User: A lone arginine sits among methionines on the helical side of this site, next to a stretch of strand. The target is an AsnC/Lrp transcription regulator ligand-binding domain from Candidatus Lokiarchaeota, and the binder is a nanobody.

Target: MEKIKMSTQDKVVAFILLVTDSVATQQIFHDVKKMDKVKEAHMIYGDYDLIIKVELNNLQEMTAFMMQLRKDFAVKKSSTLITLSEGNSS

Starting nanobody: QVQLVESGGGLVQPRGSLRLSCAASGFTSSIEFVSWYRQAPGKEREMVSTILIITGSSNYSDSVKGRFTISRDNAKNTVYLHMNSLKPEDTAVYYCNANTHEGYPWGQGTQVTVSS

The predicted pose of the binder on its target:
Amino acid sequence: MEKIKMSTQDKVVAFILLVTDSVATQQIFHDVKKMDKVKEAHMIYGDYDLIIKVELNNLQEMTAFMMQLRKDFAVKKSSTLITLSEGNSS
Amino acid sequence: QVQLVESGGGLVQPRGSLRLSCAASGFTSSIEFVSWYRQAPGKEREMVSTILIITGSSNYSDSVKGRFTISRDNAKNTVYLHMNSLKPEDTAVYYCNANTHEGYPWGQGTQVTVSS
Repeated sequence: MEKIKMSTQDKVVAFILLVTDSVATQQIFHDVKKMDKVKEAHMIYGDYDLIIKVELNNLQEMTAFMMQLRKDFAVKKSSTLITLSEGNSS
Repeated sequence: QVQLVESGGGLVQPRGSLRLSCAASGFTSSIEFVSWYRQAPGKEREMVSTILIITGSSNYSDSVKGRFTISRDNAKNTVYLHMNSLKPEDTAVYYCNANTHEGYPWGQGTQVTVSS
């Protein structure tokens, strides 16, 4: 089994949990699904209202994505779960 | 709610070195990753480096790779940017920024000036 690591240049796959304003959740859900880097989106029950899966080219893009997400949408809280991949193979 | 304060900027000669600090306070356990950005006069703010707080994994823009190192001291809630081999093109206000559970706070910035 390869050791789990994340390279600074590897693709970033992350799940982002969002708490949104209750009146905006459905609109945000539909809008985030249209974003190119969003691969999945679901409205969920529990402490969070939405979960989205994003695939980005690197950690710099992850930072920019989160900044843009908060600029575009009324996000009250988020939790970013970056997946750990097996080590880089050449 | 997280507050960030940058420090360590100053005037330095080319090929010199500086260490910037980004000290975090408040709900620091909510910090997921910290980035350094910079903005030169008349230019857009650009990302310099990012570090994941939990793992220490880091990323650098091409313009600073090999010269700058980002690091963390979680006991002090502080992220550092070690800048070596400085060039006049590195002259900018440097800002730190944190992705947290509740927002994306910025520090006030610290000026770095590399004499030409």

Model: All structures and binding outcomes here are computed, not measured. Numbering runs sequentially along each chain, without an antibody scheme. Mutated residues are the binder's, and the residues they touch are the target's. Each variant is compared with the incumbent, the best design so far.

User: Phe33 rests on Met62 and Thr63, and Tyr104 on Thr63 and Met67. Does valine in place of Phe33, with aspartate in place of Tyr104, improve binding?

Model: No, predicted binding is far worse, and no reliable pose emerges. Removing two rings from the helix may cost too much packing.

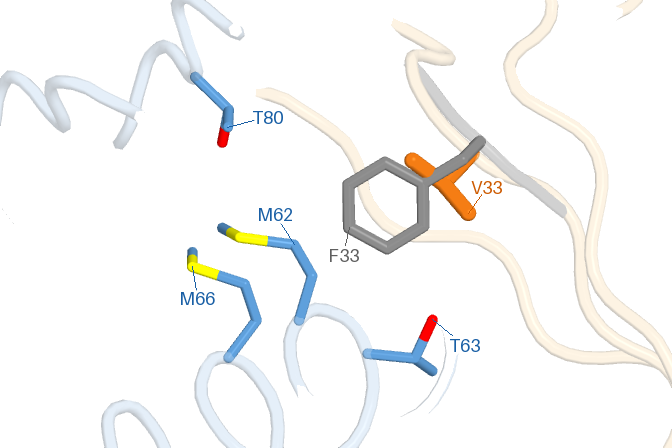
Valine in place of Phe33 near Met62 and Thr63, overlaid on the earlier pose (old side chain gray, new orange, target blue). Throughout, dashed lines are the polar contacts of just the one model drawn; the text follows the consensus of the predictions, so the two can differ.

User: Ser58 grazes Leu59, Asn97 grazes Thr63 and Met67, and Glu102 lies against Lys77. What is the impact of alanine, glutamate and proline in their respective places?

Model: Strongly negative, most likely. The model finds no convincing placement, and the mutations' effects cannot be separated.

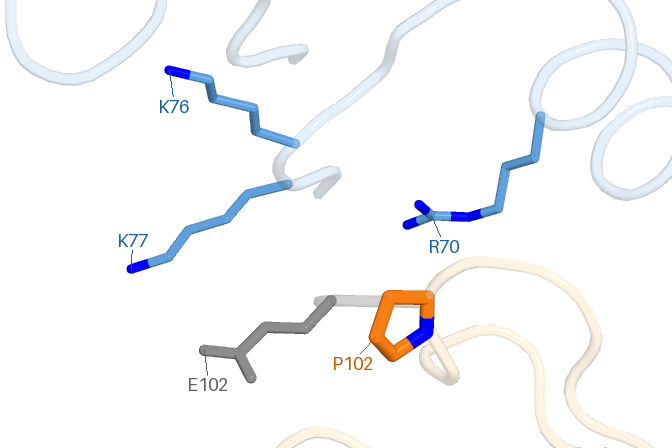
Proline in place of Glu102 near Arg70, Lys76 and Lys77, overlaid on the earlier pose.

User: Thr50 contacts Leu59, Leu52 contacts Ile82, and Thr100's backbone hydrogen-bonds to Arg70. What comes of isoleucine in place of both threonines and glutamate in place of Leu52?

Model: A predicted reduction. Both isoleucines keep the old contacts, but Glu52 only brushes Leu59 and Ile82. A charge may suit that greasy patch poorly.

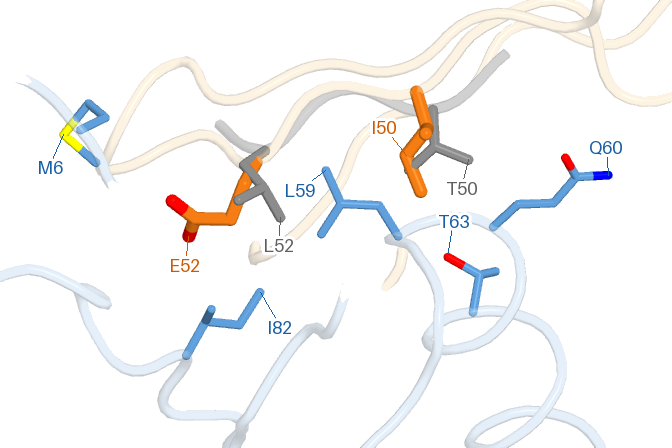
Glutamate in place of Leu52 and isoleucine in place of Thr50, near Leu59 and Ile82.

User: Does proline in place of Phe33, with aspartate in place of Glu102, weaken the binder? The originals touch Met62, Thr63 and Lys77.

Model: Yes, it is predicted to be much weaker, with no dependable pose. Both variants lacking Phe33 fare badly, suggesting the ring matters, though neither isolates it.

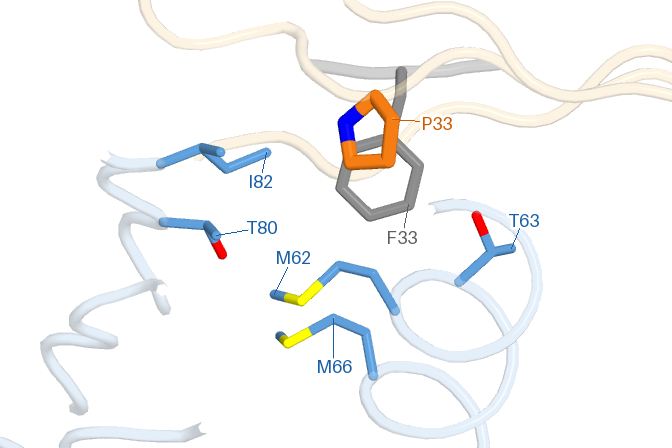
Proline in place of Phe33 near Met62, Thr63 and Ile82.

User: Judge phenylalanine in place of Asn97, which skims Thr63 and Met67. Does binding drop?

Model: No, it holds steady in the prediction. The ring settles on Thr63 and the pose shifts, adding contacts with the target's Gln60 and Thr8 but losing some with Thr80 and Ile82. These may cancel, and the incumbent stays.

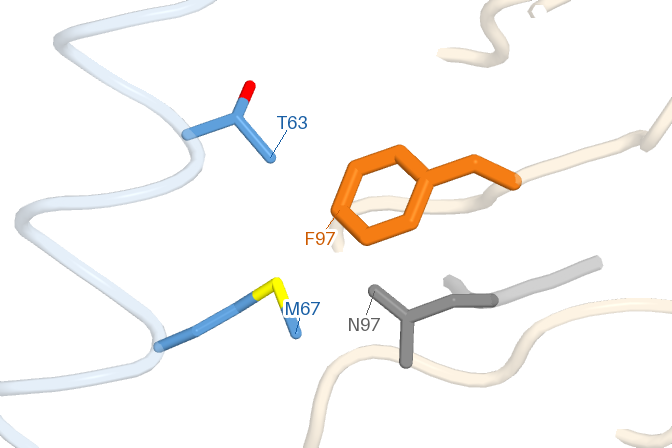
Phenylalanine in place of Asn97 near Thr63 and Met67.

User: Gly103 lightly touches Arg70, while Asn97 and Tyr104 face Thr63 and Met67. Do glutamine in place of Asn97, aspartate in place of Gly103 and histidine in place of Tyr104 help?

Model: No, modelled binding stays roughly where it is. His104 lies against Met67 and Arg70, while the other two remain marginal. Nothing carries forward.

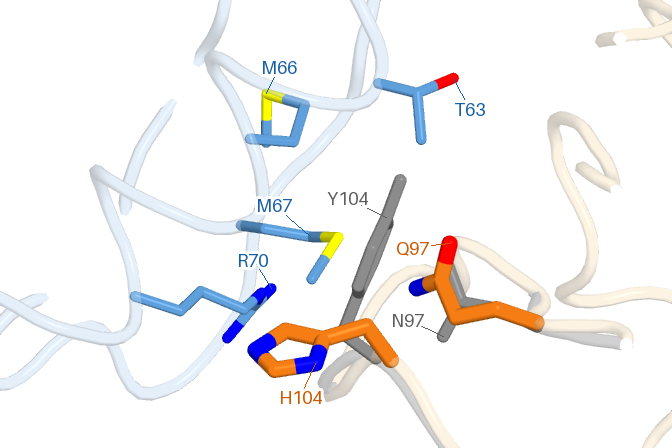
Histidine in place of Tyr104 and glutamine in place of Asn97, near Thr63, Met67 and Arg70.

User: How would you describe threonine in place of Gly103, at the edge of Arg70?

Model: Negative, most likely. Threonine only grazes Arg70 and Ser78, the pose moves, and the binder's Glu32 leaves Ser79. A branched residue may restrict this loop.

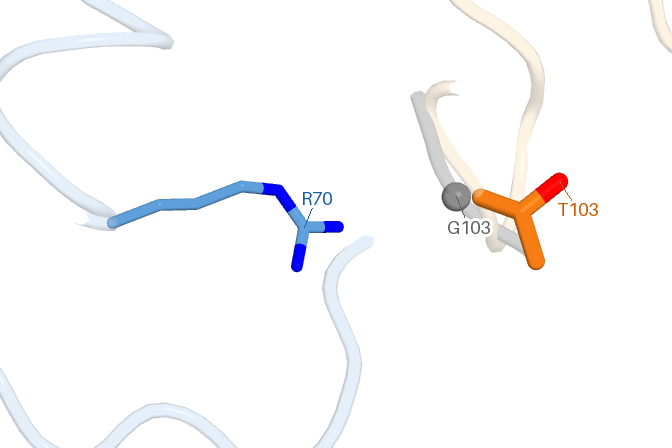
Threonine in place of Gly103 near Arg70, with the old binder overlaid on the new pose.

User: What is the outcome of asparagine in place of Tyr104, which covers Thr63 and Met67?

Model: A predicted improvement, making this the incumbent. Asn104 keeps Met67 and hydrogen-bonds to Arg70, and the binder's Ser61 gains a backbone bond with Gln60. A compact amide may fit better beside the arginine.

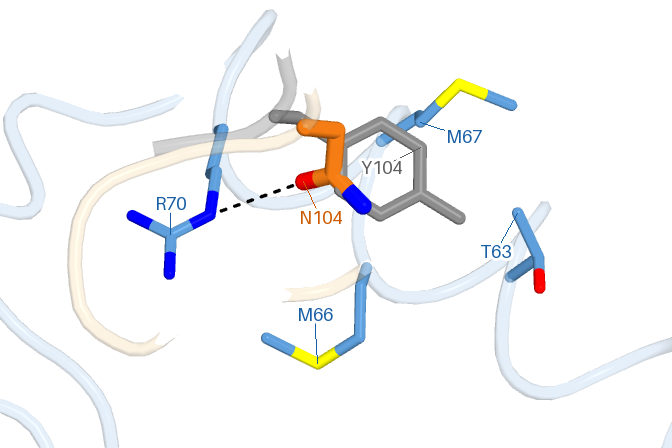
Asparagine in place of Tyr104 near Met67 and Arg70.

User: Leu52 now touches Leu59 and Ile82, and Asn97 still skims Thr63 and Met67. Does phenylalanine in place of both weaken binding?

Model: Not weaker; stronger, by prediction, and both carry forward. Phe52 meets Met6 and Ile82, and Phe97 meets Thr63 and Met67. The pose shifts, bringing the binder's Tyr37 and Arg45 to Gln60 and lifting Phe33 off the helix. Broader hydrophobic coverage plausibly helps, but neither ring earns sole credit.

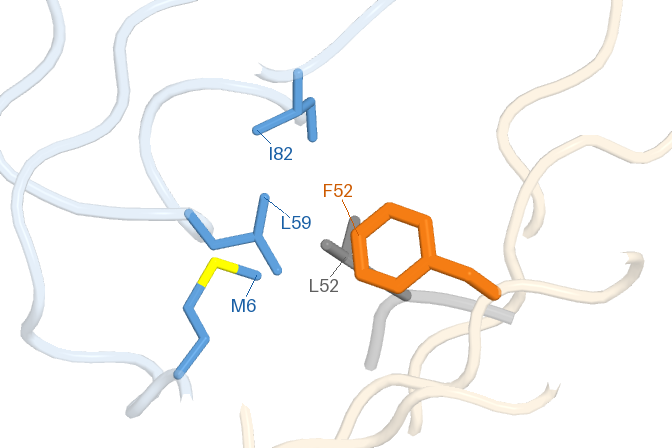
Phenylalanine in place of Leu52 near Met6, Leu59 and Ile82.

User: Phe97 sits on Thr63 and Met67, and Asn104 now on Met66. With asparagine in place of Phe97 and tyrosine in place of Asn104, does binding drop?

Model: Yes, the model has it dropping sharply. Asn97 makes no lasting contact, Tyr104 leans on Met67 and Arg70, and the binder shifts, losing framework contacts with Gln60 and Thr8. Either mutation could be responsible.

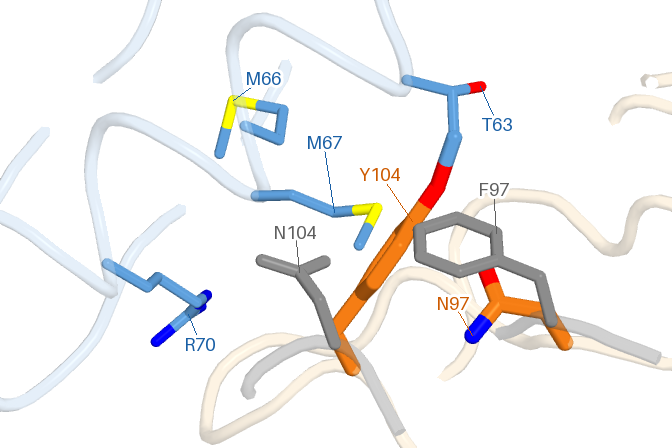
Tyrosine in place of Asn104 and asparagine in place of Phe97, near Thr63, Met67 and Arg70.

User: Glu102 brushes Arg70 and Lys76, and Gly103 brushes Arg70. Do aspartate in place of Glu102 and arginine in place of Gly103 improve binding?

Model: No, computed binding is much worse. Both remain peripheral, and contacts elsewhere with the target's Ser7 and Thr63 disappear. Repulsion from Arg70 is possible, but the contacts leave the cause open.

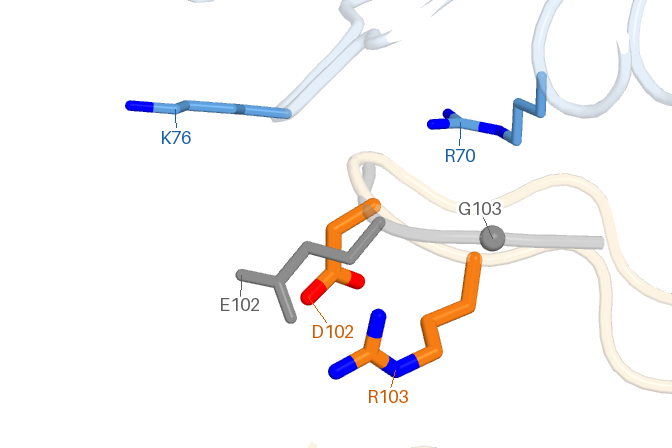
Aspartate in place of Glu102 and arginine in place of Gly103, near Arg70 and Lys76.

User: What is the impact of just tyrosine in place of Asn104, which rests on Met66?

Model: Strongly negative, most likely. Tyrosine touches Met66 and Met67 and even hydrogen-bonds to Arg70, but the binder's Glu32 loses Thr80 and its Tyr37 loses packing on Thr63. Local bulk seems to disturb the wider fit.

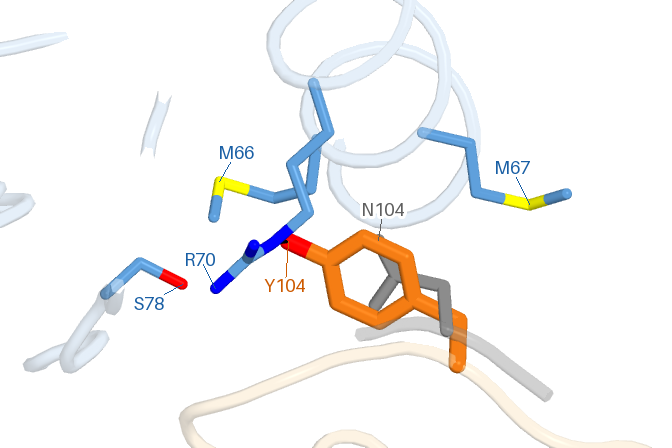
Tyrosine in place of Asn104 near Met66, Met67 and Arg70.

User: Ser58 grazes Met6, and Glu102 grazes Arg70 and Lys76. His101 touches Lys77 and bonds through its backbone to Arg70 and Ser78. What comes of threonine in place of Ser58, glutamine in place of His101 and methionine in place of Glu102?

Model: A predicted improvement, and all three join the incumbent. Gln101 keeps those contacts and also nestles against Ser78, Met102 lies on Lys77, and Thr58 stays marginal. Closer packing along the strand may explain it.

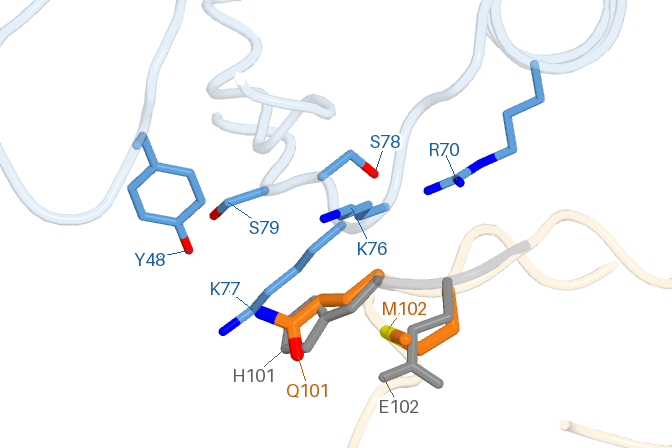
Glutamine in place of His101 and methionine in place of Glu102, near Arg70, Lys77 and Ser78.

User: Does tyrosine in place of Thr50, which contacts Leu59, make a weaker binder?

Model: Yes, far weaker in the prediction, without a trustworthy pose. There is probably no room for the ring.

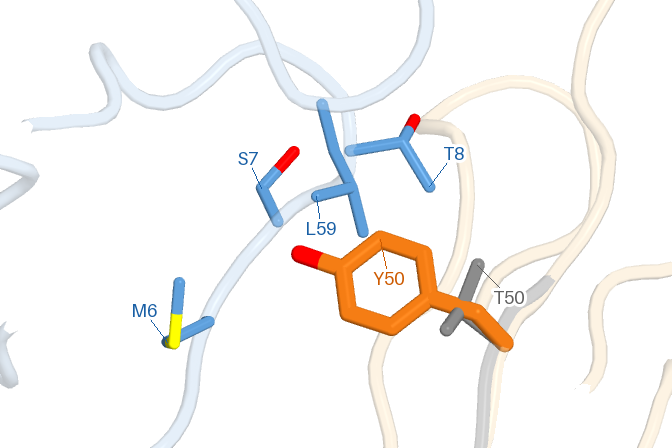
Tyrosine in place of Thr50 near Thr8 and Leu59, overlaid on the earlier pose.

User: Gly103 skims Arg70, and Asn104 hydrogen-bonds to it. Judge phenylalanine in place of Gly103 with threonine in place of Asn104: does binding drop?

Model: Yes, predicted binding falls steeply. Phe103 hardly engages, Thr104 trades the bond for Met66 and Met67, and the binder's Glu32 loses Thr80. New bonds near the target's N-terminus apparently cannot compensate.

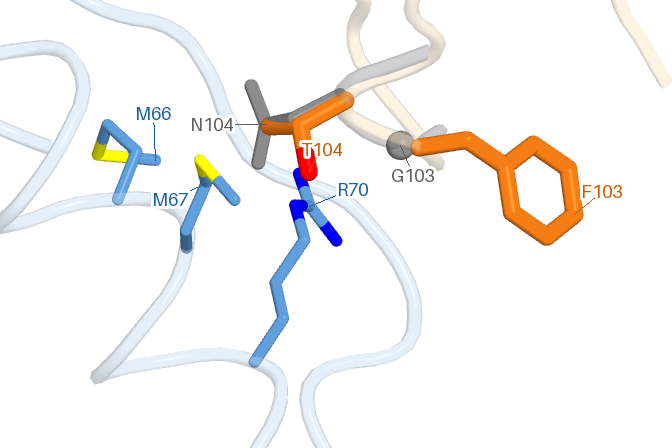
Threonine in place of Asn104 and phenylalanine in place of Gly103, near Met66, Met67 and Arg70.

User: Phe52 covers Leu59 and Ile82, and Phe97 covers Thr63. Do leucine in place of Phe52 and proline in place of Phe97 help?

Model: No, modelled binding is far worse. Leu52 keeps only Ile82, Pro97 has no stable contact, and the binder's Tyr37 leaves Thr63. Lost packing or a proline-distorted strand could explain it.

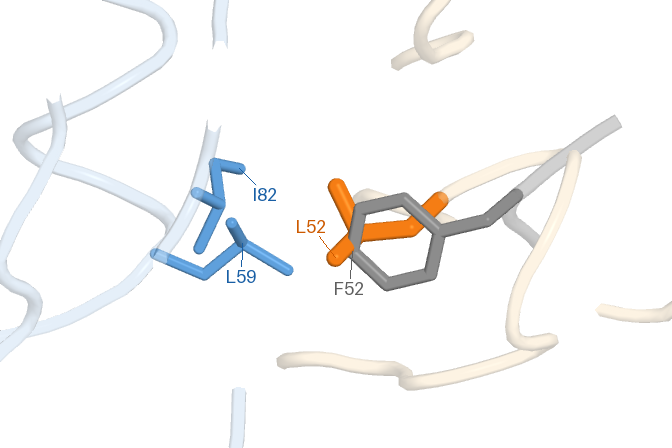
Leucine in place of Phe52 near Leu59 and Ile82.

User: How would you describe leucine in place of both Thr50, on Leu59, and Phe97, on Thr63?

Model: Strongly negative, most likely. Both contacts survive and Leu97 adds Met67, yet the binder's Glu32 and Tyr37 lose hydrogen bonds to Thr80 and Thr63. Shape may matter more than greasiness.

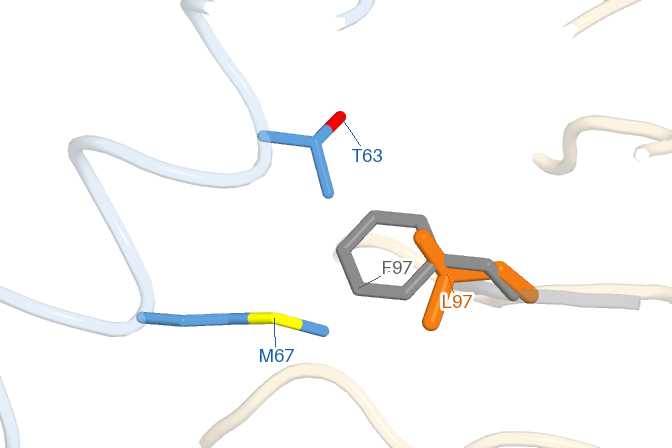
Leucine in place of Phe97 near Thr63 and Met67.

User: Which design is best overall, and what does this target want?

Model: The best carries Phe52, Thr58, Phe97, Gln101, Met102 and Asn104. It is predicted to bind far better than the start, with a confidently modelled interface.

Final nanobody: QVQLVESGGGLVQPRGSLRLSCAASGFTSSIEFVSWYRQAPGKEREMVSTIFIITGSTNYSDSVKGRFTISRDNAKNTVYLHMNSLKPEDTAVYYCFANTQMGNPWGQGTQVTVSS

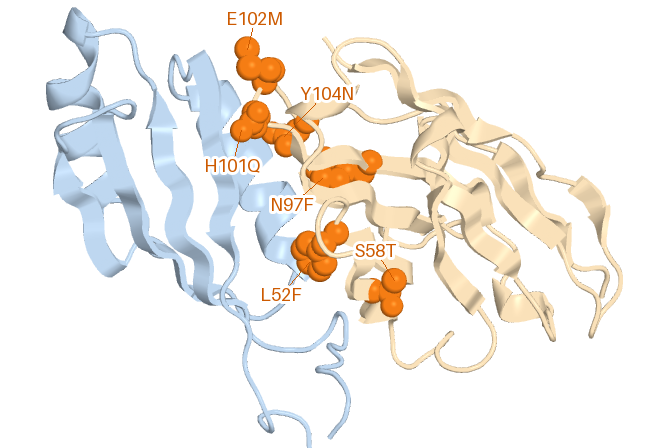
The final complex, target pale blue and binder pale orange, with mutated side chains as orange spheres.

The predictions favor aromatic binder residues at 52 and 97, together covering the target's Leu59, Ile82 and Thr63, with Phe33 retained. They favor compact, polar Asn104 beside Arg70, and the Gln101 and Met102 pair along Lys77 and Ser78. The binder's Glu32 and Asn99 hydrogen-bond to Thr80, while its framework residues Tyr37, Met47 and Trp106 hold the helix from Leu59 to Met67.

They disfavor tyrosine at binder positions 50 and 104 and threonine at 103. Less certainly, since these come in combinations, they argue against other bulky residues at 50 or 103, glutamate at 52 and prolines at the interface. Extra local contact tends not to pay when bonds to the target's Thr80 or Thr63 are lost.